# Mutating a minibinder against ribosomal protein bS18-alanine N-acetyltransferase

Target sequence: MISFRTMTPADLPAVLAIEQHSHPSPWPLRGLEESLAAHRSVVMLDAQMTVLGFAFVQKILDEAHLLDIAIEPTRRGKGYGRQLMQHLLSEAMPADIAHWFLEVRASNSAAIALYSSLGFNEMGLRRNYYRDAQGSEDAVLMAYTV

Starting binder sequence: SKKRKIKKKAKKQLKKYKRKAKKKFKEYYKEQGLKDDEDLEEDVDDFMKYLEELIDKLVDNGSDLDEIEDKLDQALVSAPYPPQ

Co-folded model of the target and the binder:
Amino acid sequence: MISFRTMTPADLPAVLAIEQHSHPSPWPLRGLEESLAAHRSVVMLDAQMTVLGFAFVQKILDEAHLLDIAIEPTRRGKGYGRQLMQHLLSEAMPADIAHWFLEVRASNSAAIALYSSLGFNEMGLRRNYYRDAQGSEDAVLMAYTV
Amino acid sequence: SKKRKIKKKAKKQLKKYKRKAKKKFKEYYKEQGLKDDEDLEEDVDDFMKYLEELIDKLVDNGSDLDEIEDKLDQALVSAPYPPQ
Repeated sequence: MISFRTMTPADLPAVLAIEQHSHPSPWPLRGLEESLAAHRSVVMLDAQMTVLGFAFVQKILDEAHLLDIAIEPTRRGKGYGRQLMQHLLSEAMPADIAHWFLEVRASNSAAIALYSSLGFNEMGLRRNYYRDAQGSEDAVLMAYTV
Repeated sequence: SKKRKIKKKAKKQLKKYKRKAKKKFKEYYKEQGLKDDEDLEEDVDDFMKYLEELIDKLVDNGSDLDEIEDKLDQALVSAPYPPQ
């Protein structure tokens, strides 16, 4: 049984581990701590109450901006990313949200396909948005109207 | 007008946010092993452009200065961390 709840400080060690193993340029613990205090957050739990995914979302007026999302890498390929996104879009935000926005690495074709299947549309490109030691990568900007 | 005055007051804050953002971007670049060069300058400039646009949007939608500052503070928290 999958469940969702608001993130707490006790979740941060698990969230940090997922973040560090999920993204090429992981947010540091300090960034996760500050975001927990400043932004809306969700953890996704398995039947054993183990954190298997998380998200941070910023609300600006009637807009929701997906700031960070990840599923534990060893749990991927089981539809959990879709379930987390569906939870965010339908239940996790105030009913007055009219638009969702996100950025995704241009090379992340699996995530882009997931977002497209949920009704997000590509709205543009930010060149060299993501940077790491090996170079840079464009971000695809995507939006969804509720 | 009242909206123009609020925009002006909020935009006067941007110099402070630029200094804070640059500090956070430098720390993030160091943590990620990235060089502090033209890319860092570009990222800071892009963030500041975003903050200007955010101020305009908030004021045009009736936000007061306290709410604007709260949203700028929230944006600064995650500024160097790429949405992913």

The target is the [ribosomal protein bS18]-alanine N-acetyltransferase of Gammaproteobacteria, and the binder is an 84-residue chain of three helices and a C-terminal tail. The site offers the charged Arg30, Glu34 and Arg131, a hydrophobic patch at Ile60 and Leu61, and a surface around Trp27, Leu67, Glu103, Tyr129 and Tyr130 that receives the binder's tail. All structures and effects on binding are model predictions, not measurements.

Each round mutates the current lead, initially the starting design, and is judged against it. Mutations are carried forward only when predicted binding improves.

## Round 1: Glu31Val and Asp43Ser

Glu31Val with Asp43Ser is predicted to diminish binding. Position 31 loses its salt bridge to target Arg30, and position 43 trades its bridge to target Arg131 for a hydrogen bond. Binder Asp46 also parts from target Arg126. No single loss can be identified as the cause.

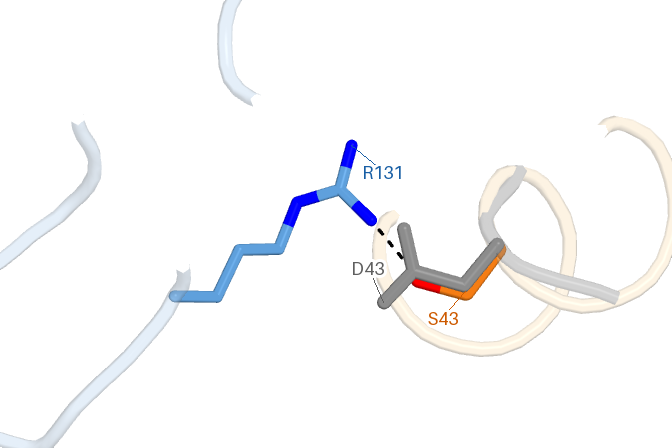
Asp43Ser beside target Arg131, with the old side chain gray, the new one orange and the target blue. Throughout, dashed lines are the polar contacts of just the one model drawn; the discussion ignores those that don't recur across predictions.

## Round 2: Asp39Leu and Asp43Asn

With Asp39Leu and Asp43Asn, predicted binding is essentially unchanged. Both helix 2 aspartates had formed salt bridges with target Arg131; the leucine still lies against it, and the asparagine hydrogen-bonds to it. This arginine apparently accepts neutral partners.

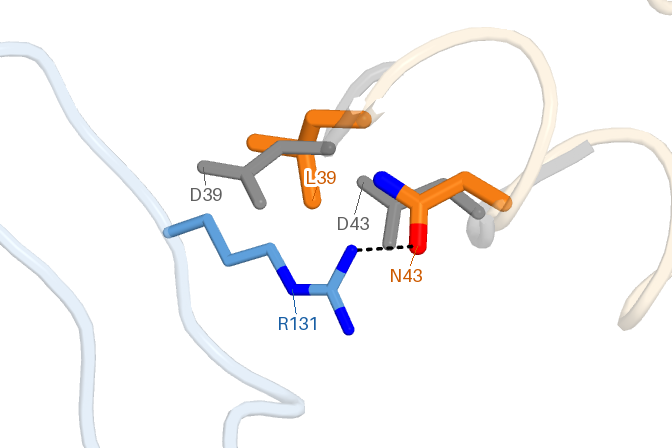
Asp39Leu and Asp43Asn with target Arg131.

## Round 3: Tyr28Trp and Glu52Asn

Tyr28Trp and Glu52Asn are predicted to boost binding, and both enter the current lead. In helix 1, the tyrosine only grazed target Ser25, whereas the larger indole covers Ser25, Pro26 and Pro28. Binder Gln32 gains a hydrogen bond to that serine, although binder Asp46 loses its salt bridge. Position 52 has no lasting contact either way, so the tryptophan is the likelier contributor, though it is not tested alone.

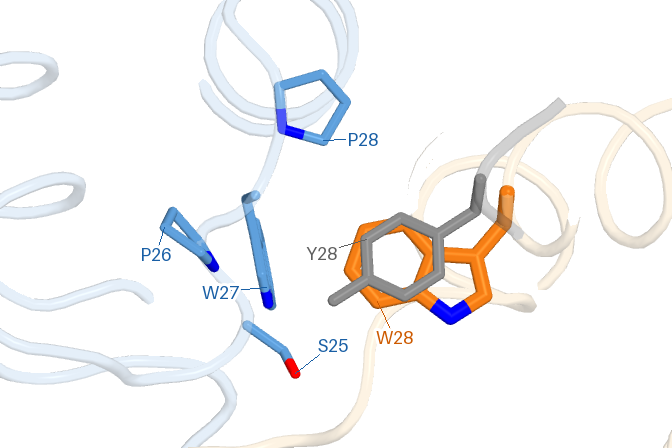
Tyr28Trp beside target Ser25, Pro26, Trp27 and Pro28.

## Round 4: Trp28Ser and Pro82Trp

The predicted effect of Trp28Ser with Pro82Trp is negative. Serine gives up the indole's packing. In the tail, Trp82 meets target Leu67 but loses the proline's contacts with Tyr129 and Tyr130 and its backbone hydrogen bond to Trp27. Salt bridges from helix 1 also disappear, and either mutation could be responsible.

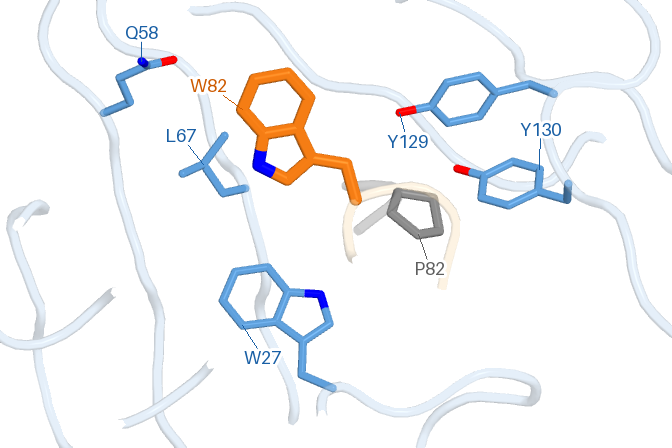
Pro82Trp among target Trp27, Leu67, Tyr129 and Tyr130.

## Round 5: Leu34Phe and Tyr81Trp

A design carrying Leu34Phe and Tyr81Trp is less likely to bind, by the model. Phe34, in the loop after helix 1, stays against target Arg131 and Asp132. Trp81 keeps the tail on target Trp27, Pro28 and Gly31 and also reaches Arg30. Binder Gln32 and Gln74 lose hydrogen bonds while other contacts form, leaving no clear explanation.

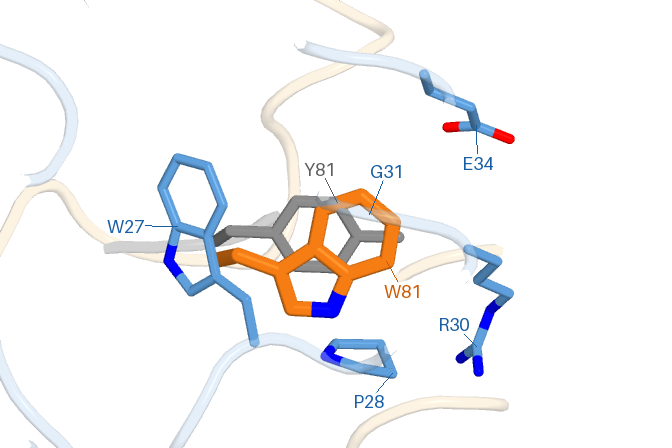
Tyr81Trp with target Trp27, Pro28, Arg30 and Gly31.

## Round 6: Glu31Asp and Tyr81Trp

Pairing Glu31Asp with Tyr81Trp reduces predicted binding. Asp31 forms a salt bridge with target Arg30 as binder Glu27 loses its own, and Trp81 keeps the tyrosine's partners. Since this round and the previous one share Trp81, the larger ring may fit poorly, although the contacts do not show why.

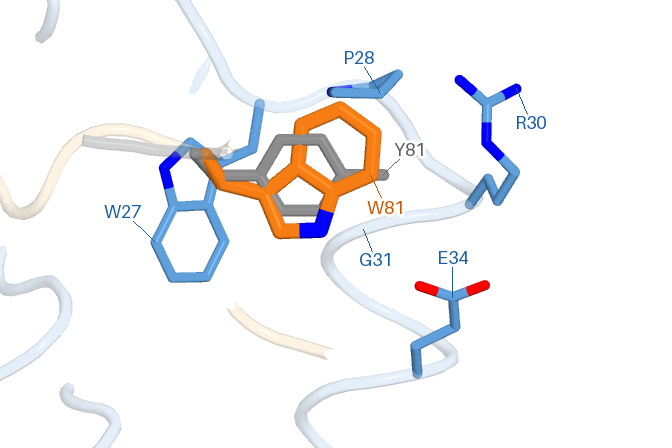
Tyr81Trp near target Trp27, Pro28, Gly31 and Glu34.

## Round 7: Glu27Gln and Asp43Gln

Glu27Gln and Asp43Gln are predicted to be harmless, but bring no gain. Gln27 rests on target Arg30 without the former salt bridge, and Gln43 merely brushes target Arg131. Neither ion pair seems essential.

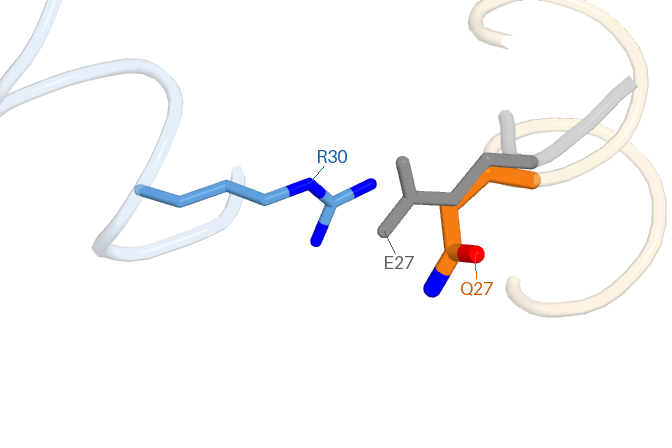
Glu27Gln beside target Arg30.

## Round 8: Tyr29Asp and Asp43Trp

Predicted binding is sharply reduced by Tyr29Asp with Asp43Trp. Trp43 exchanges a salt bridge for packing against target Tyr129 and Arg131, while position 29 remains at the fringe of the interface. Other substitutions at 43 are tolerated, so the lost charge is an unlikely explanation. The indole may be too bulky, or Asp29 may unsettle the binder's own fold.

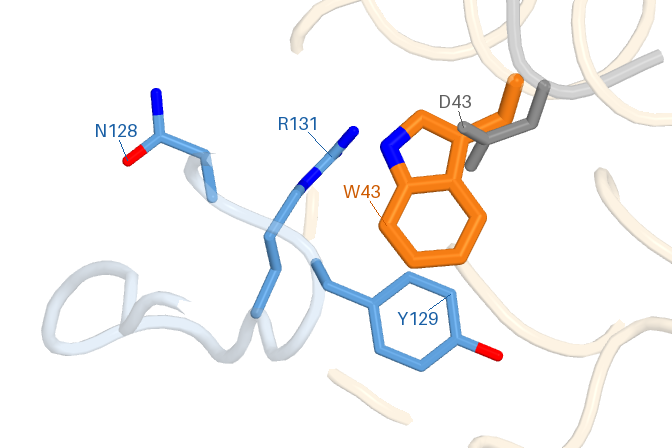
Asp43Trp with target Asn128, Tyr129 and Arg131.

## Round 9: Val77Ala and Pro83Ser

Val77Ala with Pro83Ser improves predicted binding, giving a new current lead. In helix 3, alanine stays against target Glu34 but leaves Ala38. Ser83 gives up the proline's packing, keeps its backbone hydrogen bond to target Tyr130 and bonds to the backbone of Glu103. Binder Gln84 shifts from target Glu19, His23 and Ser25 toward Glu103, Val104 and Tyr115. A smaller side chain at 77 or a freer tail may ease the fit.

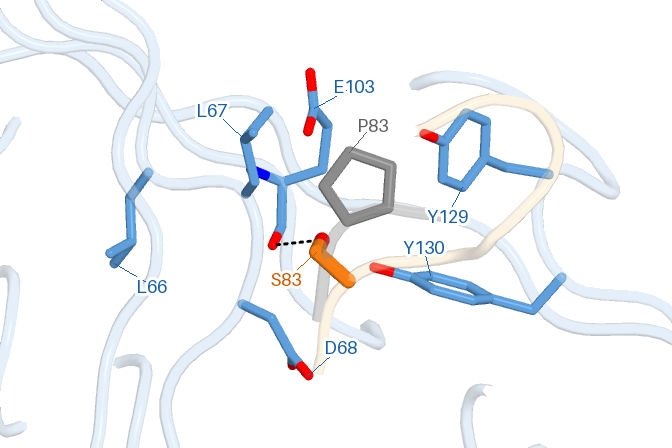
Pro83Ser among target Leu67, Glu103, Tyr129 and Tyr130.

## Round 10: Ala77Glu and Ser78His

Together, Ala77Glu and Ser78His are predicted to be harmful. Glu77 places a negative charge beside target Glu34, and the tail loses its hydrogen bonds to target Glu103. Repulsion plausibly outweighs what His78 gains by bonding to target His39 and touching Leu67.

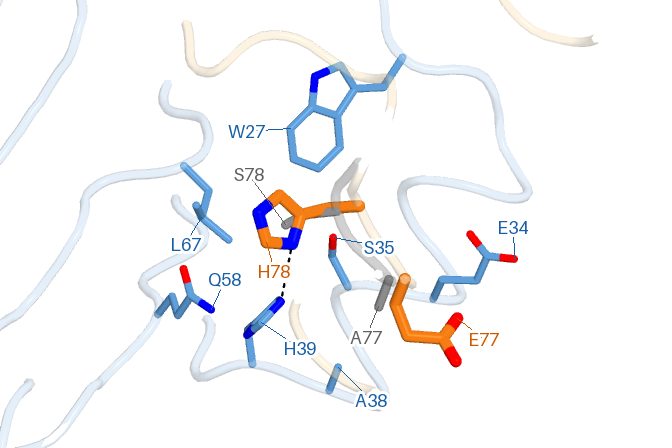
Ala77Glu and Ser78His with target Glu34, Ala38, His39 and Leu67.

## Round 11: Tyr29Phe and Gln74Ala

The predicted effect of Tyr29Phe and Gln74Ala is positive, and both join the current lead. Ala74 sheds the glutamine's packing against target Ala38 and His39 but retains the backbone bond to His39, while Phe29 still hardly reaches the target. Binder Ser78 now hydrogen-bonds to target His39, and the tail gains contact with Tyr129 and Leu67 while releasing the Glu103 backbone. The benefit may therefore be indirect, through how helix 3 and the tail settle.

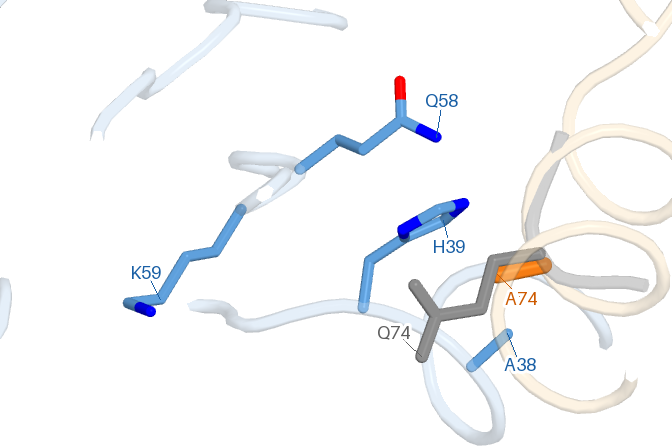
Gln74Ala near target Ala38, His39, Gln58 and Lys59.

## Round 12: Tyr50Ile and Pro82Ala

By the model, Tyr50Ile and Pro82Ala make the design less likely to bind. Position 50, in helix 2, loses a faint contact with target Gln58 and Ile60, and binder Ser78 loses its hydrogen bond. Ala82 keeps the proline's partners, so any cost there may come from losing the ring's rigidity.

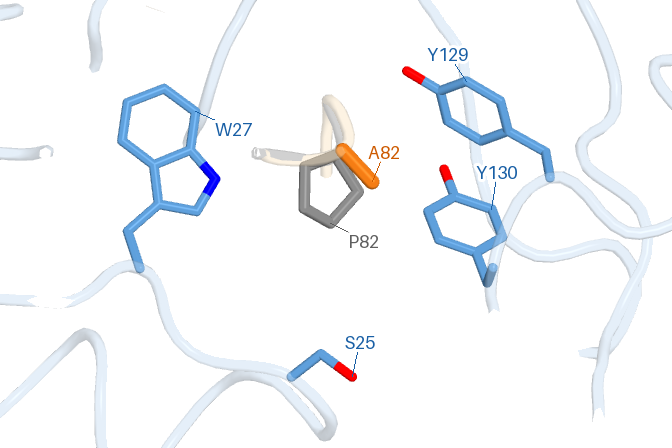
Pro82Ala with target Ser25, Trp27, Tyr129 and Tyr130.

## Round 13: Glu27Lys and Tyr81Arg

Glu27Lys with Tyr81Arg is predicted to diminish binding greatly. Lys27 turns a salt bridge with target Arg30 into a meeting of like charges. Arg81 gains polar contacts with target Gly31, Glu34 and Ser35, but both it and binder Trp28 leave target Pro28. Repulsion and lost aromatic packing probably outweigh the new bonds.

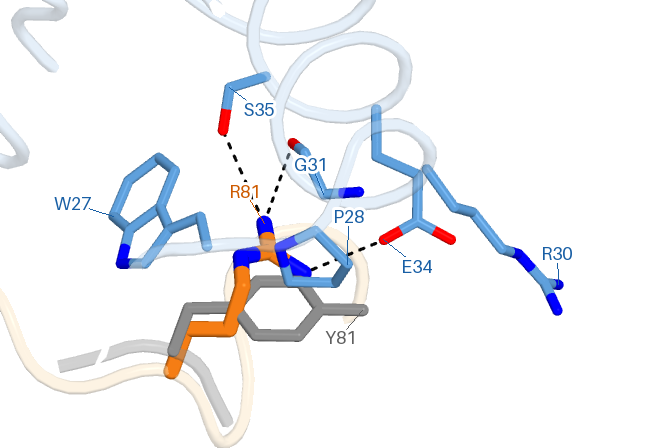
Tyr81Arg among target Trp27, Pro28, Gly31, Glu34 and Ser35.

## Round 14: Lys22Glu and Ser78Val

Lys22Glu and Ser78Val leave predicted binding about the same. Position 22 has no persistent target partner with either charge. Val78 replaces the hydrogen bond to target His39 with packing against Trp27 and Ser35, apparently an even exchange.

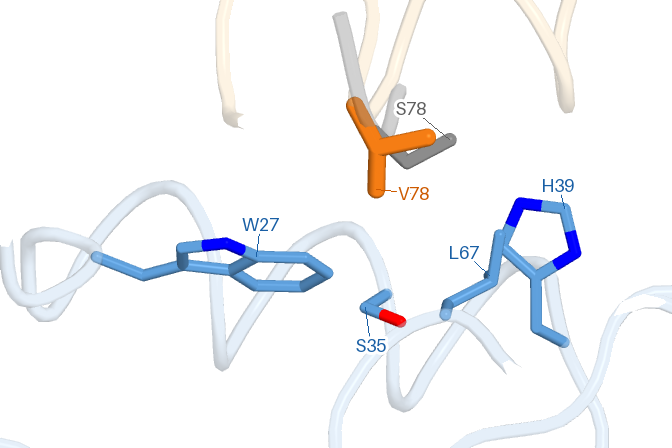
Ser78Val with target Trp27, Ser35, His39 and Leu67.

## Round 15: Glu31Thr and Ser83Glu

The predicted effect of Glu31Thr with Ser83Glu is neutral. Thr31 gives up the salt bridge to target Arg30. Glu83 sits near the like-charged target Glu103, yet preserves the serine's packing and its backbone bonds to Tyr129 and Tyr130, which may explain the tolerance.

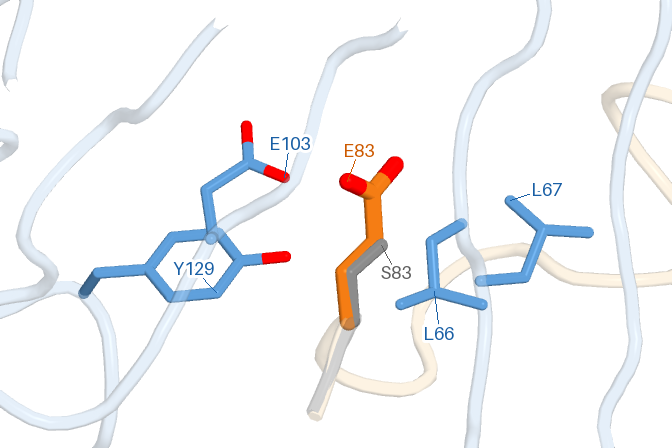
Ser83Glu beside target Leu66, Leu67, Glu103 and Tyr129.

## Round 16: Ala77Val and Ser83Pro

Restoring the starting residues through Ala77Val and Ser83Pro reduces predicted binding, in agreement with round 9. Valine touches more of the target helix, adding Ser35 and Ala38. Proline, which has no amide hydrogen, loses the backbone bond to target Tyr129. That may matter more than the added packing, but the two mutations again act together.

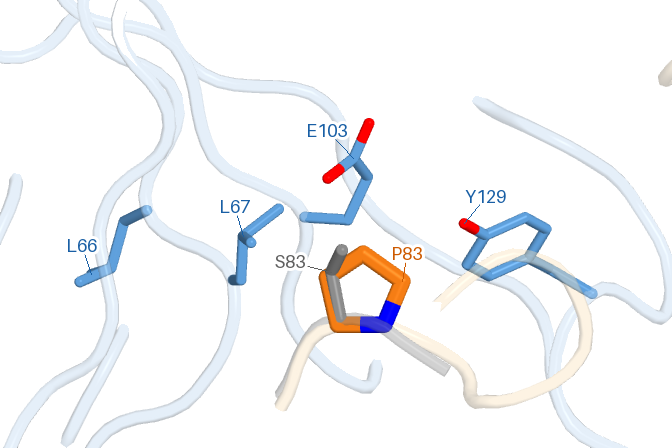
Ser83Pro near target Leu67, Glu103 and Tyr129.

## Round 17: Gln32Asp and Ser83Met

Gln32Asp and Ser83Met are predicted to be harmful. Met83 retains the serine's contacts, whereas the shorter Asp32 loses the hydrogen bond to target Ser25 and the backbone pairing with Ala133. Binder Leu34 also slips off target Arg131, which makes position 32 the more probable cause.

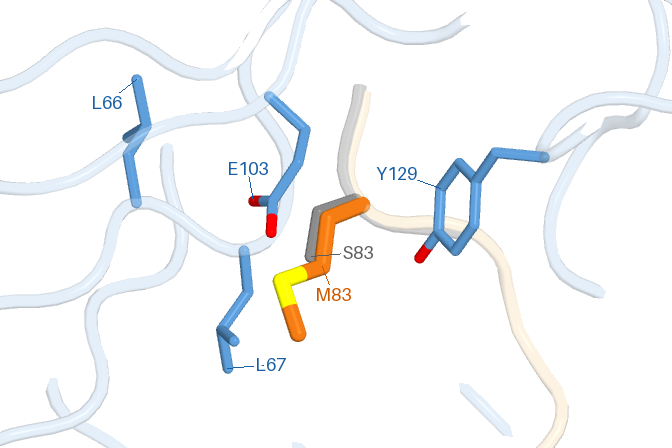
Ser83Met with target Leu67, Glu103 and Tyr129.

## The final design

The best design is the lead from round 11, which carries Tyr28Trp, Tyr29Phe, Glu52Asn, Gln74Ala, Val77Ala and Pro83Ser. By the model it is far more likely to bind than the starting design, and its interface is predicted with confidence.

Final binder sequence: SKKRKIKKKAKKQLKKYKRKAKKKFKEWFKEQGLKDDEDLEEDVDDFMKYLNELIDKLVDNGSDLDEIEDKLDAALASAPYPSQ

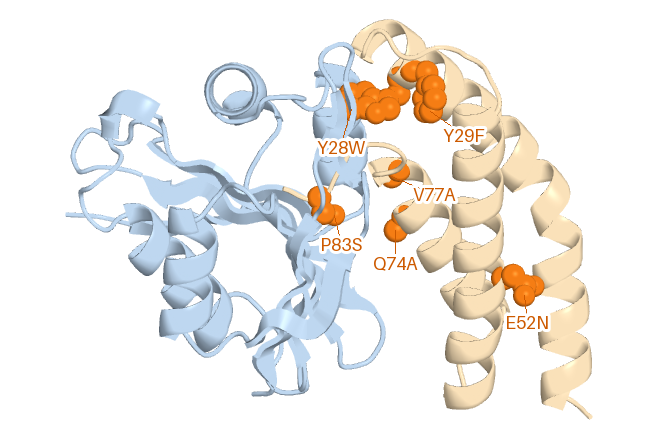
The final complex, with the target pale blue, the binder pale orange and the mutated side chains as orange spheres.

## What this target wants from a binder

Because the mutations come in pairs, preferences at single positions are inferences. The predictions favor aromatic cover for the target loop from Ser25 to Pro28, supplied by binder Trp28 and Tyr81, with Gln32 hydrogen-bonding alongside. In the tail they favor proline at 82 and a residue such as serine at 83, whose backbone can bond to target Tyr129 and Tyr130. Helix 3 does best with alanine at 74 and 77 and accepts serine or valine at 78, while the best design keeps an aromatic ring at 29. Binder Leu54 and Leu58 cover the hydrophobic patch, and Lys24, Lys57 and Gln84 add polar contacts, though none of these is tested by mutation.

The acidic residues facing target Arg30 and Arg131 can often give way to neutral polar ones. The predictions disfavor designs with a positive charge at binder position 27, a negative charge at 29, 32 or 77, tryptophan at 43, or a replacement for Tyr81 or Pro82. Extra bulk accompanies a predicted gain at position 28, but elsewhere a larger side chain is no assurance of a better design.